The target was a C-type lectin domain-containing protein from sea anemones (Actiniaria).

Target sequence: MAKKTLLLLALVLMNNVMLFAQSKNLPLVKKSFRRRHVTYLPCPNDWVSYKGSPSCYKVPRRLTNSWFDARKSCIAMGSDLVKISSDQENDFVALLAHSYFPVTTHLIYQAAWIGLISDTKRIFSWVDATKLAGQFTNWHKGEPNNAVKNEDCAVIYIDSRKTWNDVPCKWVKIPYICEKERA

Starting minibinder sequence: MNYEELLKKYFTEDEKKKLKELIDKVRSQGGYKKMTHTDKKEILHLIKKVFERNGAPDSEFDTFVDQVVKKL

All structures and binding outcomes described here were computed rather than measured.

The first round combined L44I and F61W. The binder's L44 had rested against the target's I108, Y109 and W171, and its F61 against the target's H106 and V172. Computationally, the binder carrying both replacements compared unfavorably with the starting design. It could not be placed reliably on the target. Branching closer to the backbone at 44 or a larger ring at 61 may have spoiled the fit, but the two effects could not be separated.

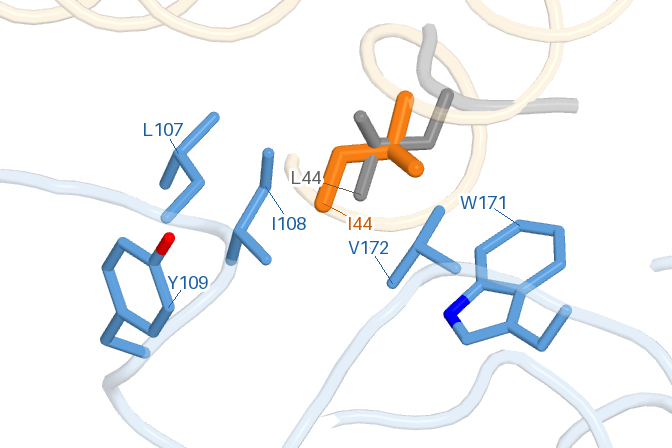
L44I near target I108, Y109 and W171, with the old side chain in gray, the new one in orange and target residues in blue. Throughout, dashed lines are the polar contacts of just the one model drawn; the description keeps to bonds found in a majority of the models.

Round two tried H37T alone. The binder's H37 had packed against the target's H140 and Y157 and hydrogen-bonded to its Y157 and R161. The result was a loss of predicted affinity relative to the starting design. No dependable bound structure emerged, and in this background the shorter threonine apparently did not make up for the ring's contacts.

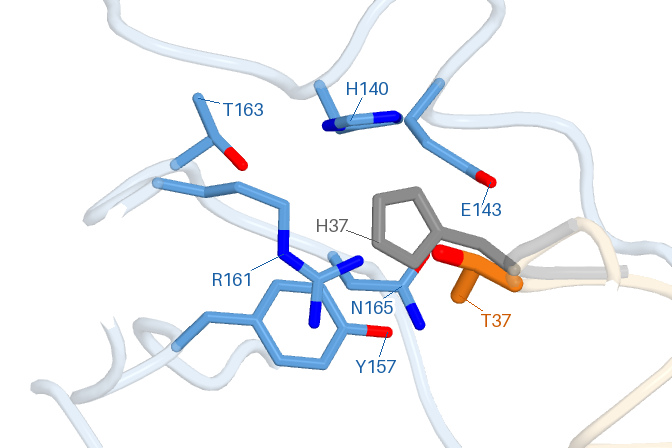
H37T, overlaid on the earlier design's pose, near target H140, Y157 and R161.

Round three made the replacement K41R. The binder's K41 had formed salt bridges with the target's E143, E151 and D166, plus hydrogen bonds to N145, N165 and the D166 backbone. The variant was expected to bind more weakly than the starting design. Its placement was uncertain. Arginine kept the positive charge, so its broad, flat tip probably suited this polar pocket less well than lysine's compact amine.

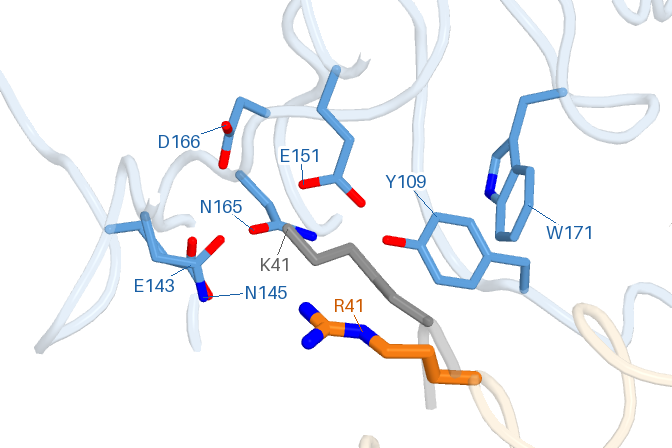
K41R among target E143, N145, E151, N165 and D166.

Round four paired E42K with D66R. The binder's E42 had no lasting contact with the target, and D66 only grazed the target's L107. This binder was predicted to outbind the starting design and became the best design so far. K42 now brushed the target's V148 and R66 lay against its H106, although the binder's M35 lost contact with target I108. The added packing may have helped, but neither replacement was tested alone.

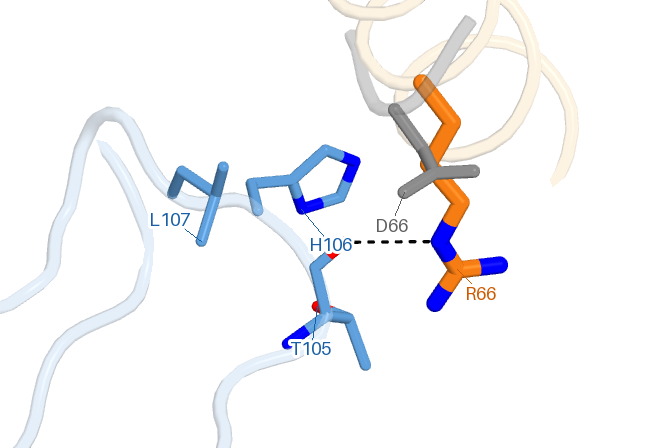
D66R beside target T105, H106 and L107.

With K42 and R66 carried forward, round five added H37T and K48E. The binder's H37 had packed against and hydrogen-bonded to target H140 and Y157, while K48 lay on target W171 and hydrogen-bonded to the backbone of K170. The variant was modelled as a far worse binder than the best design so far. No clear binding arrangement was found. Glutamate could not donate lysine's hydrogen bond, which may have compounded any cost of H37T.

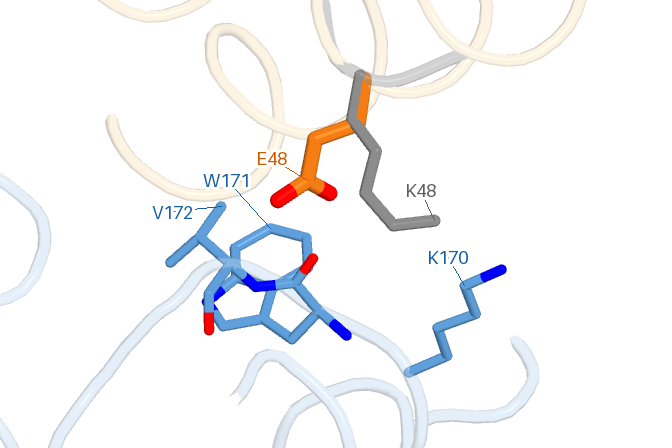
K48E, overlaid on the earlier design's pose, near target K170, W171 and V172.

Round six brought together K8E, H37T and R66E. The binder's K8 had no steady partner on the target, H37 engaged target H140 and Y157, and R66 leaned on target H106. Set against the best design so far, the variant was a stronger predicted binder, and all three replacements were kept. T37 still packed against H140 and Y157 and gained a hydrogen bond to target E143. E8 made no lasting contact, and E66 merely skimmed target L107. Since H37T had lost on its own, its effect seemed to depend on the rest of the binder, perhaps on overall charge. The contacts alone did not explain the reversal.

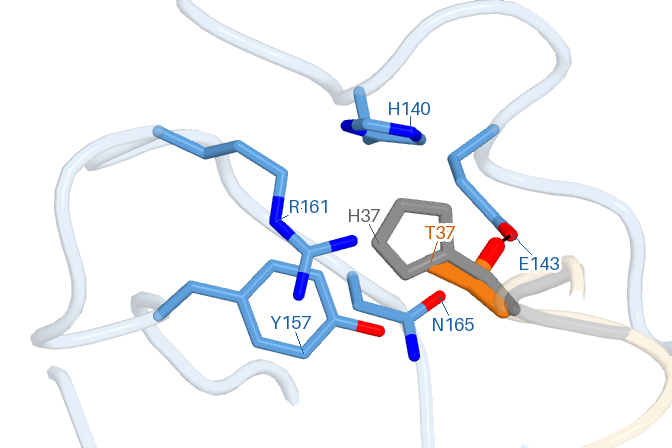
H37T among target H140, E143 and Y157.

Round seven tested T38V, K41R and V65L. The binder's T38 had hydrogen-bonded to target N145, K41 occupied the acidic pocket, and V65 touched target I108. Computationally, this binder compared very unfavorably with the best design so far. Its position on the target was unresolved. K41R had already been costly alone, and valine lacked threonine's hydroxyl, so neighboring polar contacts may have failed together.

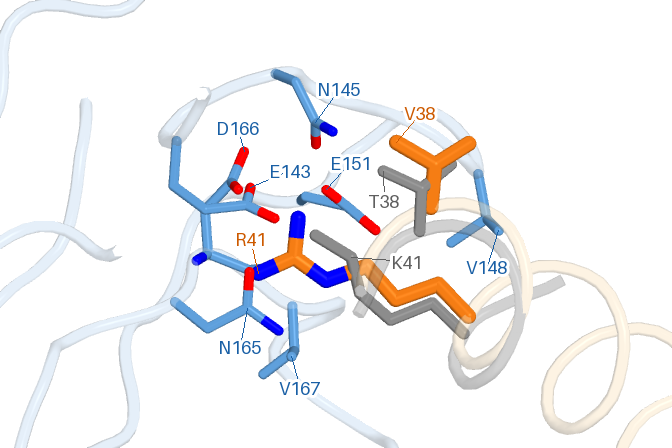
K41R and T38V, overlaid on the earlier design's pose, near target E143, N145, E151 and D166.

Round eight introduced T38I, K42A and D58P. The binder's T38 had bonded to target N145, K42 lightly touched target V148, and D58 formed a salt bridge with target K173. Predicted affinity fell sharply from that of the best design so far. No trustworthy complex was obtained. Isoleucine offered no hydroxyl, while proline removed a charge and could have disturbed the fourth helix, so there were several plausible causes.

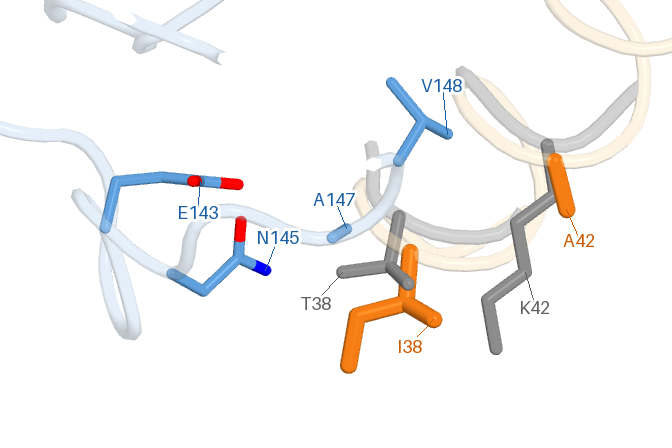
T38I and K42A, overlaid on the earlier design's pose, near target N145, A147 and V148.

Round nine combined K18E, H45F and K48A. The binder's K18 had no regular target contact, H45 sat against target V148 and W171, and K48 also lay on W171. The variant was expected to bind much more weakly than the best design so far. Its contacts could not be established. Alanine was probably too short to cover the tryptophan, and phenylalanine may have fitted less well than the smaller, polar histidine.

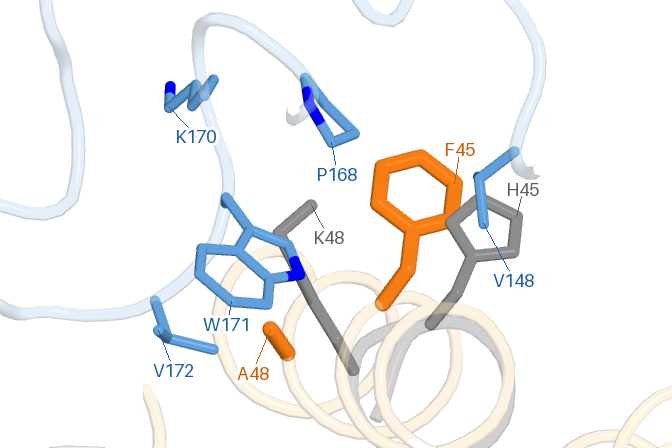
H45F and K48A near target V148, K170 and W171.

Round ten tried H45R, L46F and K48A. The binder's H45 and K48 had shared the target's W171, with H45 also reaching V148, while L46 made no stable target contact. This binder was predicted to underperform the best design so far by a wide margin. It settled into no convincing position. Having K48A in common with the previous round cast suspicion on that replacement, but both variants also changed H45.

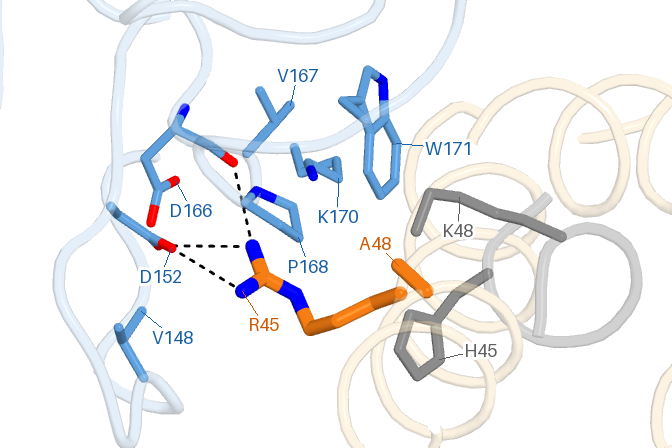
H45R and K48A near target V148, P168, K170 and W171.

Round eleven made the single replacement K48Y, where the binder's lysine had lain against target W171. The variant was modelled as a far worse binder than the best design so far. No reliable bound structure resulted. Although an aromatic ring can pair well with tryptophan, this site seemed to prefer lysine's slender, flexible chain, its charge, or both.

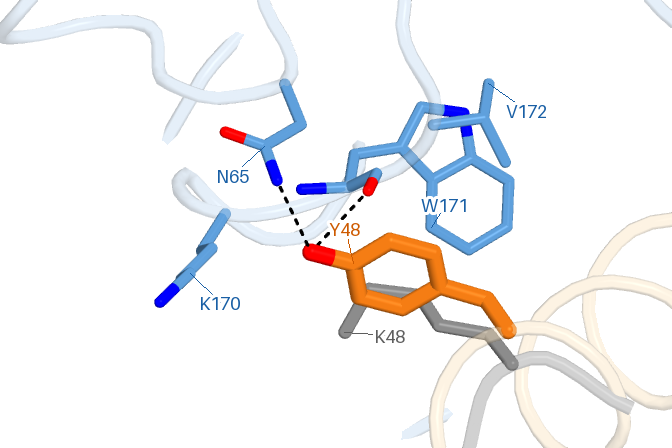
K48Y beside the target's N65, K170, W171 and V172.

Round twelve tested L44Q, H45I and D58W. The binder's L44 had nestled among target I108, Y109 and W171, H45 touched target V148 and W171, and D58 paired with target K173. Set against the best design so far, the variant was a much weaker predicted binder. How it would sit was unclear. A polar amide in a hydrophobic patch, an altered shape at 45 and a missing salt bridge could each have contributed.

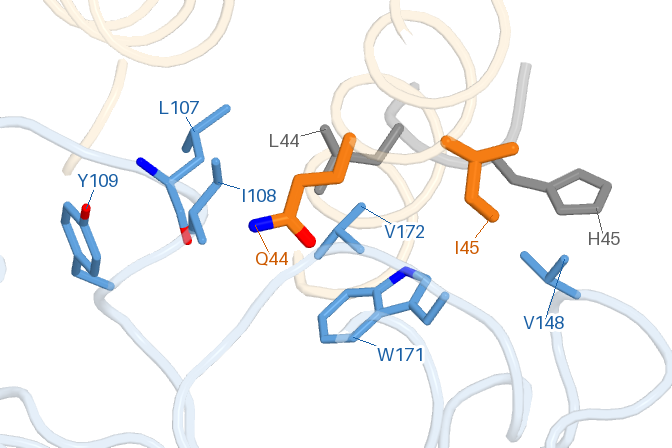
L44Q and H45I near target I108, Y109, V148 and W171.

Round thirteen examined H45N alone, replacing the binder ring that had rested on target V148 and W171. Computationally, this binder compared unfavorably with the best design so far. N45 still packed against both residues, so the partners were unchanged. The smaller amide presumably covered them less fully than histidine had.

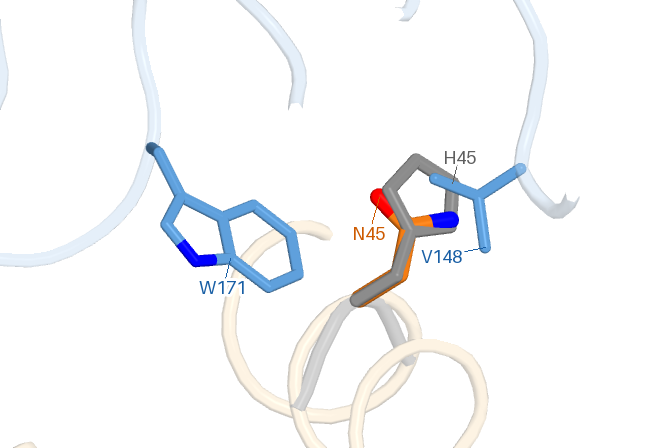
H45N beside target V148 and W171.

Round fourteen made the replacement K48H, again changing the binder lysine that lay along target W171. The result was a large loss of predicted affinity against the best design so far. The binder could not be positioned with confidence. As with tyrosine, a rigid and mostly uncharged ring appeared to be a poor substitute for a long, positive side chain.

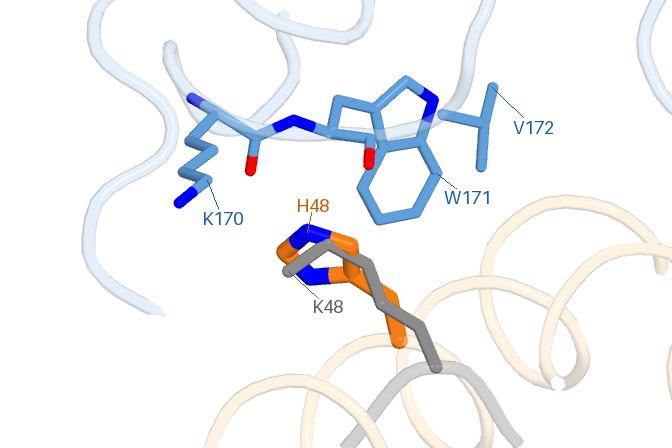
K48H near target K170, W171 and V172.

Round fifteen paired T37Q with T38W. The binder's T37 had packed against target H140 and Y157 and hydrogen-bonded to E143, while T38 bonded to target N145. The variant was expected to show far weaker binding than the best design so far. Its bound arrangement remained uncertain. The larger side chains may have crowded the rim of the acidic pocket while giving up the threonines' hydrogen bonds.

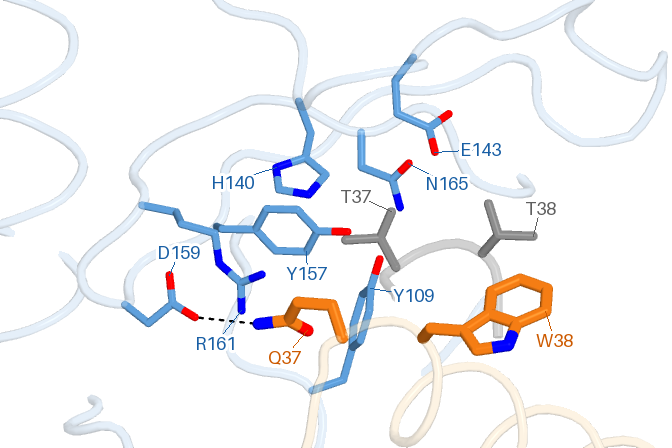
T37Q and T38W near target H140, E143, Y157 and R161.

Round sixteen combined Y32L and H45R. Y32, in a binder loop, had hydrogen-bonded to the backbone of target L107, and H45 lay against target V148 and W171. This binder was predicted to fall well short of the best design so far. No credible complex emerged. Leucine lacked tyrosine's hydroxyl, and arginine may have been too long for the histidine's place, though neither effect was isolated.

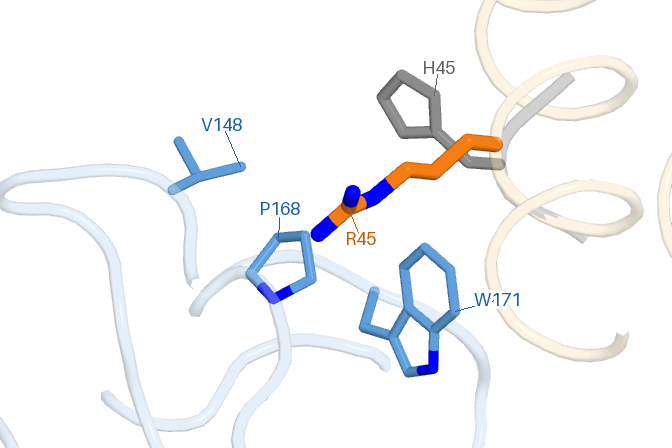
H45R near target V148, P168 and W171.

Round seventeen tried K40E. The binder's K40, on the third helix, had sat close to the target's R161, which was also positively charged. The variant was modelled as a far better binder than the best design so far, and it was kept. E40 formed a salt bridge with R161 and packed against target Y109. As the only replacement, it accounted for the gain, most likely by turning repulsion into attraction.

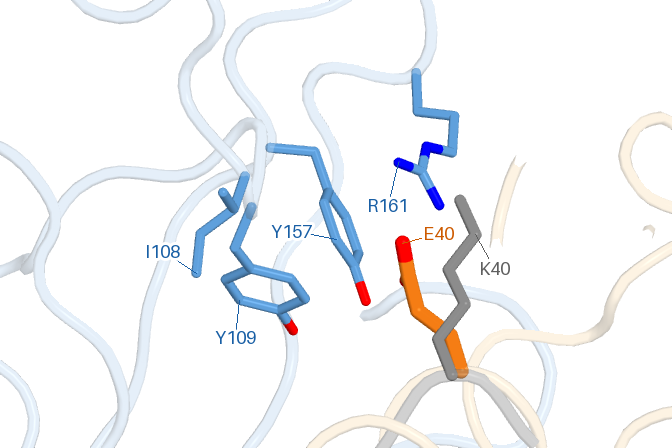
K40E near target I108, Y109, Y157 and R161.

The best design overall carried K8E, H37T, K40E, E42K and D66E relative to the start, and was predicted to bind far more strongly, with a confidently modelled interface.

Final sequence: MNYEELLEKYFTEDEKKKLKELIDKVRSQGGYKKMTTTDEKKILHLIKKVFERNGAPDSEFDTFVEQVVKKL

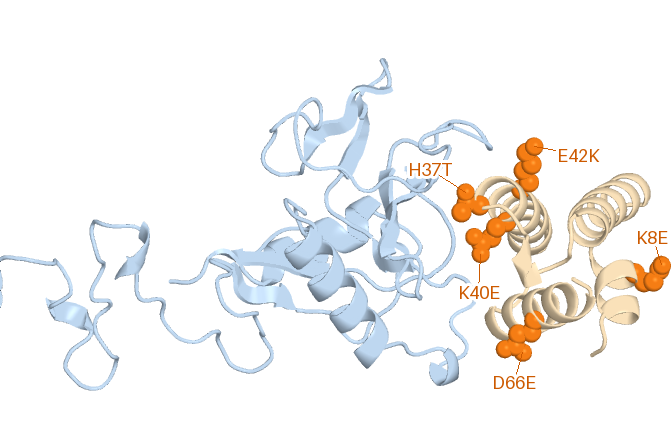
The whole final complex, with the target in pale blue, the binder in pale orange and the side chains that differ from the start as orange spheres.

Taken together, the predictions favored a binder whose third helix matched the target's local charges: lysine at 41 for the pocket of target E143, E151 and D166, and glutamate at 40 opposite target R161. Small hydroxyl-bearing threonines at 37 and 38 bonded to target E143 and N145, although T37 was favored only alongside other replacements. Leucine at 44, histidine at 45 and lysine at 48 surrounded target W171. On the fourth helix, the best design kept acidic D58 for target K173, with F61, D62 and V65 against target I108 and F61 also on V172, though none of these binder positions was tested alone.

The predictions argued most directly against lysine at 40, arginine at 41, asparagine at 45, and tyrosine or histidine at 48. Less directly, combined replacements counted against removing the hydroxyl at 38, altering the leucine at 44 or giving up the acid at 58.